# Fitting a minibinder to a cyanobacterial low-complexity protein

The starting design is an 86-residue helical minibinder that lays its second and fourth helices across a patch of loops on its target, a low-complexity protein from Cyanobacteriota (the sequence may be just one domain). All structures here are modeled, and every effect on binding is a prediction, not a measurement.

Target sequence: MNAQEFLRHYAAGERDFQSLILEYADLSGVELQFLNIRGAKFRYVNLSSINLRSCNLIGSEFCYCNLSNGNIESCNLECTRFFDCDLGGINTRICDMTSTRFIRVNLRDAKLSGSGEEPCEFWDVIRPDGEFIPGFTYVIYPAPSPDKVNGEDIPF

Starting binder sequence: DDEDPEEIIDELIEFLEEMVDNEDVGDKKLLKLHKFFWRLQDKGVRFSDEVFERLEEYLEELKEIDDGEAGEVYEEMKELFEEIRN

Modelled complex:
């Protein structure tokens, strides 16, 4: 299914797109709420300013995607992986962050929060404050305040 | 992951009732409500009008208790559950 077909199905009321594969597409600014996109794979997709609010993204993967200033609030990000993505300005409020992975991702100005039963992992990221942090770190959401954490950098 | 859709519905109703009775709200509770929806959606569950009306009443009460930006989330939850109504 290509992006044009996907959007037609969505406009027709379809919400179940499990294992969707989209590549080299522009979905910037589109409203795609209430989707089941569990196991989806996005590669080289422009998702800037997209509205993915209240979507199920369990086990999905984003590679070389732009999600800057996108709305992903209230999403299930369990086991979701982001590789080489721009996530600047996103907000993860009310998200399931269980085992979510951010690898080589720009999180400048992002507001990272949510809940999770397992660590959310970060590898070679630009933090919300704009600082590049090489290597691995992790957070179990909700993130502890700086005053209550022994030994680790301030959570994202 | 429940195997019986009716048990998921019962759990959801009980969870909403406890939220209302105790005024127990917050982003963690909102996430759990979304998880109930996703579990039901995955199983293709459809609500009777009677079940949906009960859910709607609880969600409306929670919206009054947990106002502000969270109020919009409760409206969205009503829309989500309405999509799986008969």
């Amino acid at each position: 299914m290509n992006a044009q077909e996907f959007l037609r199905h969505y406009a027709a009321g379809e919400r179940d797109f499990q294992s969707l594969i989209l590549e080299y597409a522009d979905l910037s600014g589109v409203e795609l709420q209430f989707l089941n996109i569990r196991g989806a794979k996005f590669r080289y997709v422009n998702l800037s300013s997209i509205n993915l609010r209240s979507c199920n993204l369990i086990g999905s993967e984003f590679c070389y995607c732009n999600l800057s200033n996108g709305n992903i609030e209230s999403c299930n990000l369990e086991c979701t992986r982001f590789f080489d993505c721009d996530l600047g300005g996103i907000n993860t409020r009310i998200c399931d962050m269980t085992s979510t992975r951010f690898i080589r991702v720009n999180l400048r100005d992002a507001k990272l929060s949510g809940s999770g039963e397992e660590p959310c992992e970060f590898w070679d990221v630009i933090r919300p404050d704009g600082e590049f942090i090489p290597g691995f770190t992790y957070v179990i959401y909700p993130a502890p305040s700086p005053d209550k954490v022994n030994g680790e950098d301030i959570p994202f | 992951d429940d195997e019986d859709p009716e048990e998921i519905i019962d759990e959801l109703i009980e969870f909403l009732e406890e939220m209302v009775d105790n005024e127990d709200v917050g982003d963690k509770k909102l996430l759990k409500l979304h998880k109930f929806f996703w579990r039901l959606q995955d199983k293709g569950v459809r609500f009777s009008d009677e079940v949906f009306e009960r859910l709607e009443e609880y969600l409306e009460e929670l919206k009054e208790i947990d106002d502000g930006e969270a109020g919009e989330v409760y409206e969205e939850m009503k829309e989500l559950f309405e999509e799986i109504r008969n």

On the binder's helix 2, Leu30 and Leu31 meet the target's Ile94, while Asp27 and Lys35 form salt bridges with its Arg93 and Asp96. Further along, His34 and Asp42 hydrogen-bond to the target's Ser54 and Asn36, and Trp38 lies across the target loops containing Cys55 and Cys75. From helix 4, Val73 touches the target's Ile94, Glu76 pairs with its Arg53, and Leu80 rests against its Phe34.

Each variant makes replacements in the binder and is compared with the reference, the best design so far. At first, that is the starting design.

## 1. Leu31 to Trp and Lys35 to Asn

Does the variant with Leu31 to Trp and Lys35 to Asn hold the target more tightly? Seemingly not; its predicted grip loosens greatly.

In the reference, Leu31 nestles against the target's Ile94, Cys95 and Asp96, and Lys35 pairs with that same aspartate. The variant cannot be placed reliably on the target, so its contacts are unknown. Tryptophan may be too bulky, and neutral asparagine cannot form a salt bridge, but the two effects cannot be separated here.

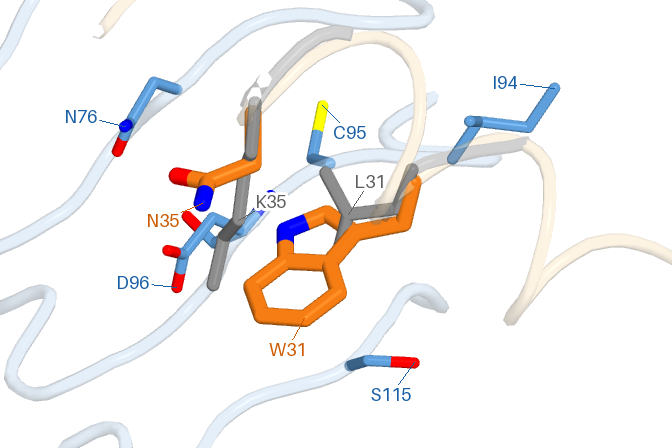
Binder Leu31 to Trp and Lys35 to Asn near target Ile94, Cys95 and Asp96, with old side chains gray, new ones orange and target residues blue. Dashes in these pictures mark polar contacts in a single prediction; the discussion ignores those that don't recur across predictions.

## 2. Ala70 to His

How should the Ala70 to His variant rank in predicted binding? Below the reference.

Ala70, on helix 4, has no lasting contact with the target, whereas histidine hydrogen-bonds to the target's Arg93. That arginine already pairs with the binder's Asp27 and Glu69, so a larger neighbor may crowd it. An extra hydrogen bond need not be a net gain.

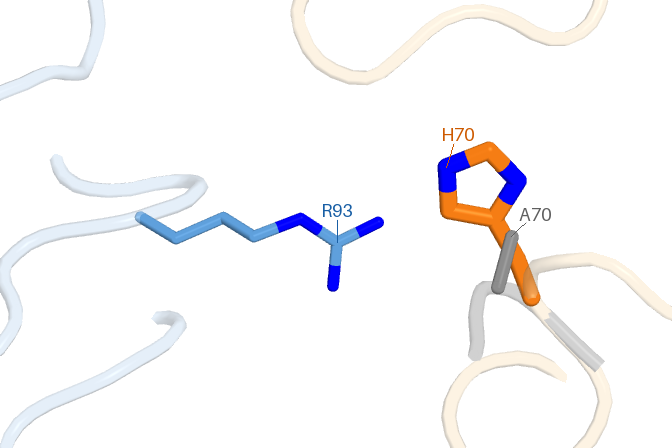
Binder Ala70 to His beside target Arg93.

## 3. Asp27 to Glu

Is predicted binding better after Asp27 to Glu, or not? It is worse.

Both acids touch the target's Arg93 and Ile94 and form a salt bridge with the arginine, so the contacts do not explain the drop. Possibly glutamate's longer, more flexible side chain costs more to hold in place.

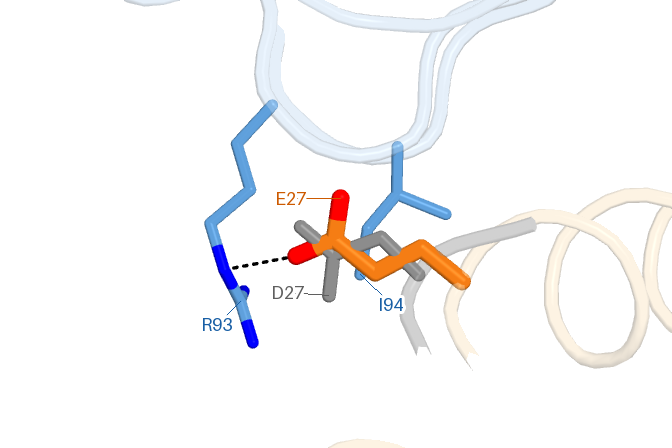
Binder Asp27 to Glu with target Arg93 and Ile94.

## 4. Leu31 to Phe

What happens to modeled binding when the binder carries Leu31 to Phe? It probably deteriorates sharply.

Leucine's fit against the target's Ile94, Cys95 and Asp96 gives way to a complex with no dependable arrangement. This time Lys35 is intact, so an aromatic ring at position 31 is enough to cause the drop. The site seems to suit a branched aliphatic side chain and to lack room for a rigid ring.

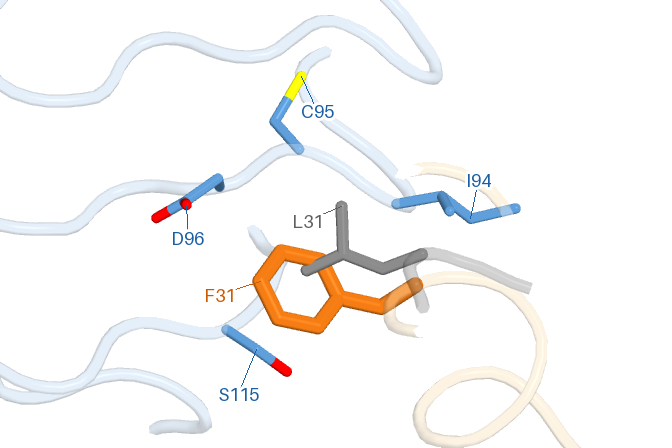
Binder Leu31 to Phe near target Ile94, Cys95, Asp96 and Ser115.

## 5. Asp42 to Arg and Glu83 to His

Is predicted binding preserved, improved or reduced following Asp42 to Arg and Glu83 to His? Reduced.

Position 42 loses its hydrogen bond to the target's Asn36 and brings a positive charge close to the target's Arg38, although the binder's Gln41 now touches Asn36. On helix 4, Glu83 only grazes the target's Arg15 and Phe34, and histidine grazes just the arginine. Charge repulsion is a plausible cause, but neither replacement is tested alone.

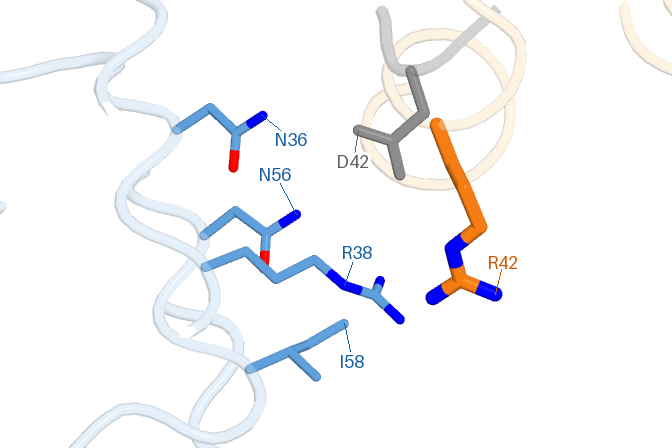
Binder Asp42 to Arg near target Asn36, Arg38 and Asn56.

## 6. Trp38 to Tyr and Glu76 to Asp

What would you predict for target engagement after Trp38 to Tyr and Glu76 to Asp? Probably weaker engagement.

Tyrosine keeps tryptophan's contacts with the target's Asn56 and Asn76 and hydrogen-bonds to the backbone of its Ser74, but no longer covers its Cys55 and Cys75. The binder's Lys35 also eases away from the target's Asp96. The new Asp76 retains the salt bridge to the target's Arg53, touches its Phe34 and hydrogen-bonds to its Ser54. The smaller ring at position 38 may cost more than these additions return, though either replacement could contribute.

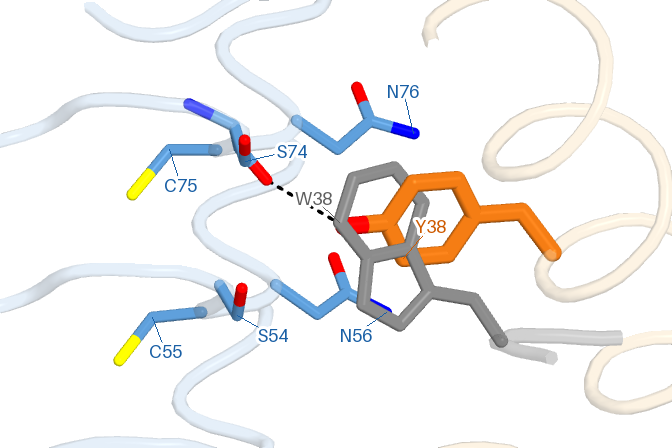
Binder Trp38 to Tyr against target Cys55, Asn56, Ser74, Cys75 and Asn76.

## 7. Asp27 to Glu and Leu31 to Met

Does the variant with Asp27 to Glu and Leu31 to Met hold the target more tightly? Seemingly not; its modeled grip loosens.

Glu27 again keeps aspartate's contacts. Flexible methionine still reaches the target's Ile94 and Asp96, but misses Cys95, which leucine touches. Since Glu27 is unfavorable by itself, methionine's share is unclear. Unlike the aromatic variants, this one still settles on the target.

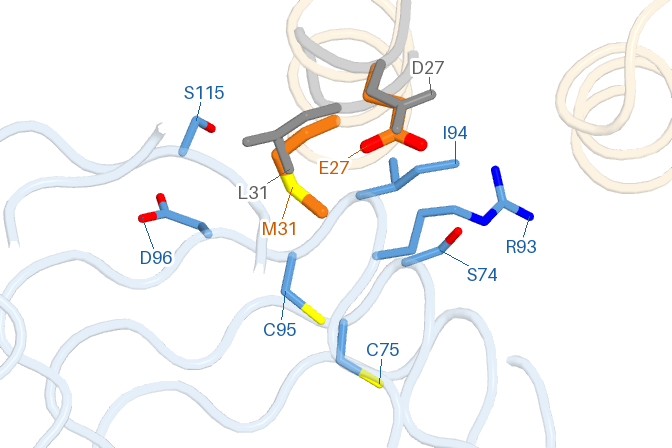
Binder Leu31 to Met and Asp27 to Glu beside target Arg93, Ile94, Cys95 and Asp96.

## 8. Asp4 to Thr and Glu76 to Trp

Where should the variant with Asp4 to Thr and Glu76 to Trp rank in predicted binding? Above the reference.

Position 4 lies in a loop and has no regular target contact with either side chain. Trp76 gives up glutamate's salt bridge but still lies against the target's Arg53, and its broad ring is a good chemical match for arginine. The binder's Glu79 takes over the salt bridge and touches the target's Phe34, while Glu83 pairs with the target's Arg15. Tryptophan is the likelier contributor, though it is not isolated. Both replacements are carried forward into the new reference.

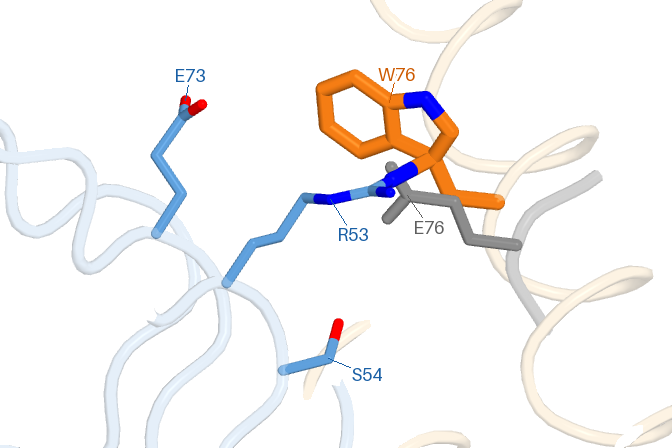
Binder Glu76 to Trp with target Arg53, Ser54 and Glu73.

## 9. Asp21 to Glu

Is modeled binding better after Asp21 to Glu, or not? Not better; it is about the same.

Position 21 is on helix 1, away from the target. The charge is conserved and neither acid makes a lasting contact, which fits the level result. The reference keeps Asp21.

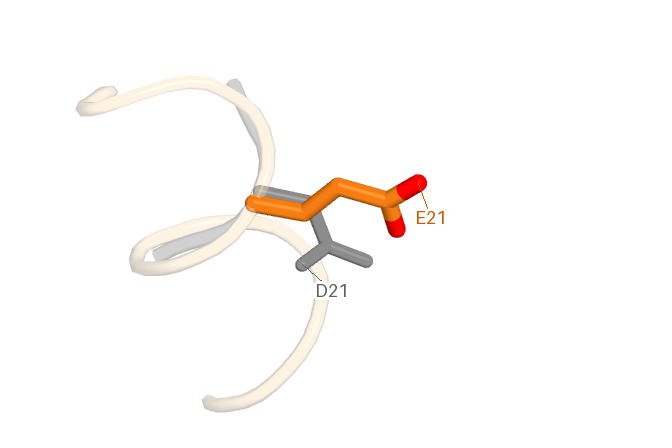
Binder Asp21 to Glu, with no target residue near enough to be drawn.

## 10. Glu72 to Asp

What happens to predicted binding when the binder carries Glu72 to Asp? It probably improves.

Neither acid at this helix 4 position holds a target contact. One turn along, however, Trp76 gains contacts with the target's Gln33 and Phe34 and a hydrogen bond to its Ser54, while the binder's Glu79 lets go of Phe34 and Arg53. The effect appears indirect, perhaps because the shorter acid lets the tryptophan settle differently. Asp72 joins the reference.

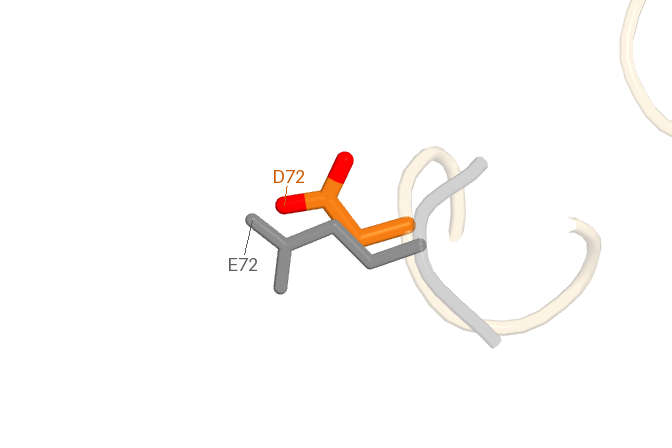
Binder Glu72 to Asp, with no target residue within drawing range.

## 11. Val45 to Ala and Leu80 to Val

Is modeled binding preserved, improved or reduced following Val45 to Ala and Leu80 to Val? Improved.

Position 45 is in a loop, without a persistent target contact before or after. Val80 meets the target's Phe34 as leucine does, and Trp76 lies less snugly against the target's Ser54 while keeping its hydrogen bond. The contacts offer no clear explanation, although a compact valine may leave more room around Phe34. Both replacements enter the reference, with the credit unresolved.

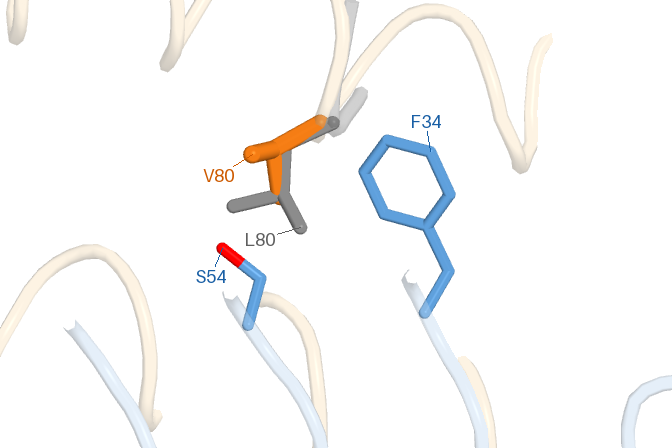
Binder Leu80 to Val near target Phe34 and Ser54.

## 12. Trp38 to Met

What would you predict for target engagement after Trp38 to Met? Probably weaker engagement.

In this reference, Trp38 spans the target's Ser54 to Asn56 and Ser74 to Asn76, and hydrogen-bonds to the Ser54 backbone. Methionine keeps only Cys55, Asn56 and Asn76, and cannot donate that bond. A new hydrogen bond from the binder's His34 to the target's Ser74 does not appear to compensate. Together with the tyrosine variant, this suggests that bridging both loops calls for tryptophan's full ring system.

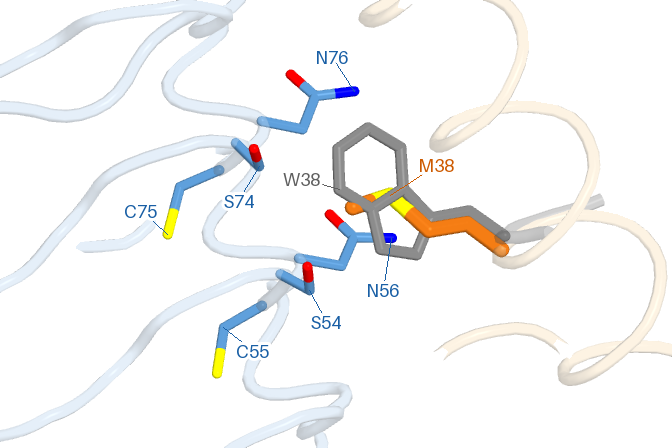
Binder Trp38 to Met across target Ser54 to Asn56 and Ser74 to Asn76.

## 13. Val80 to Phe and Glu83 to Phe

Does the variant with Val80 to Phe and Glu83 to Phe hold the target more tightly? Seemingly not; its predicted grip is far looser.

Phe80 still touches the target's Phe34, but the binder's Phe37 loses that contact as Glu79 gains it. Trp76 shifts from the target's Gln33 toward its Glu73. Phe83 lies against the target's Gly13 and Arg15, giving up glutamate's salt bridge to Arg15 and its contact with Phe34. Crowding and the lost charge pair may both matter.

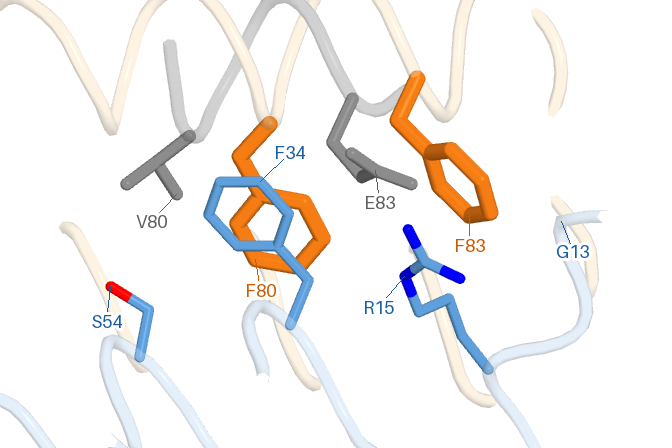
Binder Glu83 to Phe and Val80 to Phe near target Gly13, Arg15 and Phe34.

## 14. Gly44 to Lys and Val80 to Phe

How should the variant with Gly44 to Lys and Val80 to Phe rank in predicted binding? Below the reference.

Lysine gives loop position 44, previously without a stable contact, a salt bridge to the target's Asp16. Phe80 keeps valine's contact with the target's Phe34, but the binder's Phe37, Trp76 and Glu79 rearrange as in the previous variant. That repetition points to the bulk of Phe80, though losing a flexible loop glycine could also hurt.

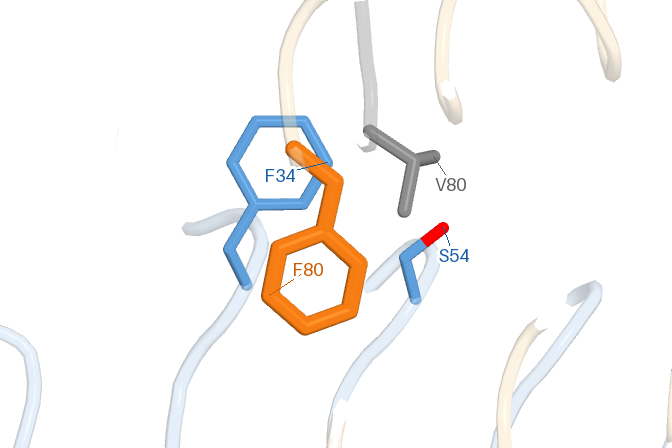
Binder Val80 to Phe with target Phe34 and Ser54.

## 15. His34 to Ile and Val80 to Phe

Is predicted binding better after His34 to Ile and Val80 to Phe, or not? It is much worse.

The binder's His34 sits against the target's Ser54 and Ser74 and hydrogen-bonds to Ser54. Nonpolar isoleucine cannot make that bond and only brushes the target's Ser74 and Ile94. With Phe80 against the target's Phe34, Trp76 again shifts, this time also losing its own bond to Ser54. Leaving that serine without either partner may deepen the loss, but the replacements act together.

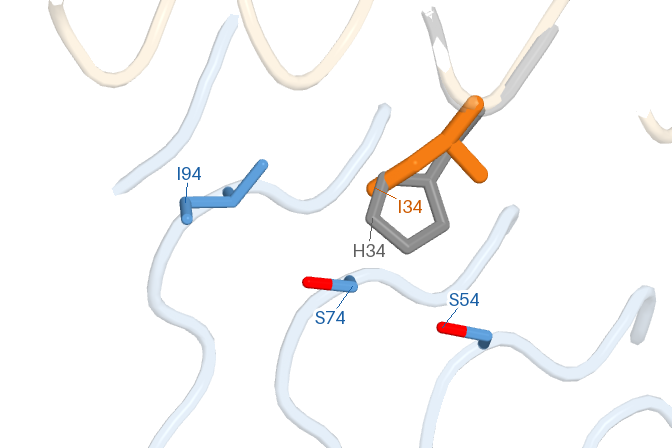
Binder His34 to Ile near target Ser54, Ser74 and Ile94.

## 16. Ala70 to His and Trp76 to Asn

What happens to modeled binding when the binder carries Ala70 to His and Trp76 to Asn? It probably deteriorates severely.

Position 70 only skims the target's Arg93 with either side chain. The small asparagine at binder position 76 keeps contact with the target's Arg53 but loses Gln33, Phe34 and the hydrogen bond to Ser54. The binder's Glu79 pairs with Arg53 again, while Trp38 leaves the target's Asn56. Losing the large ring likely matters, although His70 is unfavorable by itself in variant 2 and may add to the drop.

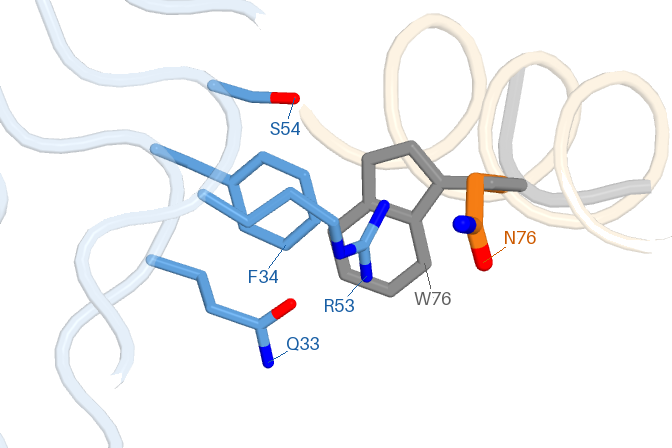
Binder Trp76 to Asn with target Gln33, Phe34, Arg53 and Ser54.

## The resulting design and what the target wants

The best design is variant 11, which carries Asp4 to Thr, Val45 to Ala, Glu72 to Asp, Glu76 to Trp and Leu80 to Val. It is predicted to bind far better than the start, and its interface is modeled with confidence.

Final binder sequence: DDETPEEIIDELIEFLEEMVDNEDVGDKKLLKLHKFFWRLQDKGARFSDEVFERLEEYLEELKEIDDGEAGDVYEWMKEVFEEIRN

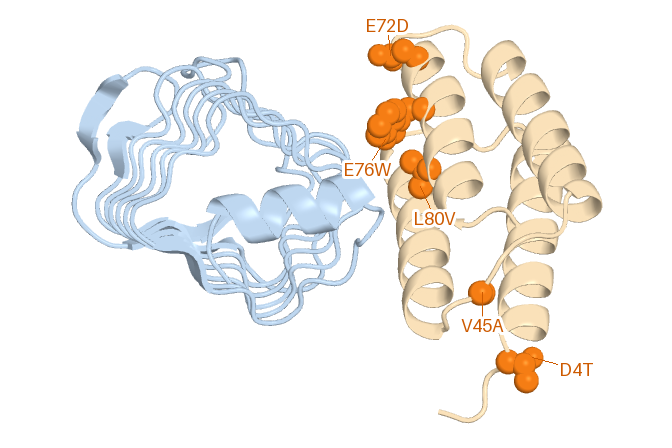
The whole final complex, with the target pale blue, the binder pale orange and side chains that differ from the start shown as orange spheres.

On helix 2, the predictions favor tryptophan at position 38 to bridge the target's loops, and a hydrogen-bonding histidine at 34 for its Ser54. Around the target's Ile94 they favor aliphatic side chains, with Leu31 alongside Leu30 and Val73. The short acid Asp27 and the basic Lys35 complement the target's Arg93 and Asp96.

On helix 4, they favor tryptophan at position 76 against the target's Gln33, Phe34 and Arg53, apparently helped by Asp72 nearby. They also favor a compact valine at 80 beside the target's Phe34, and an acid at 83 for its Arg15.

The predictions argue most directly against an aromatic ring at binder position 31, a smaller side chain at 38, glutamate at 27 and histidine at 70. Paired replacements also suggest avoiding phenylalanine at 80, a nonpolar residue at 34 or 83, a small one at 76, and a positive charge near the target's Arg38. Overall, the models favor a close fit that preserves neighboring contacts over simply adding another hydrogen bond or salt bridge.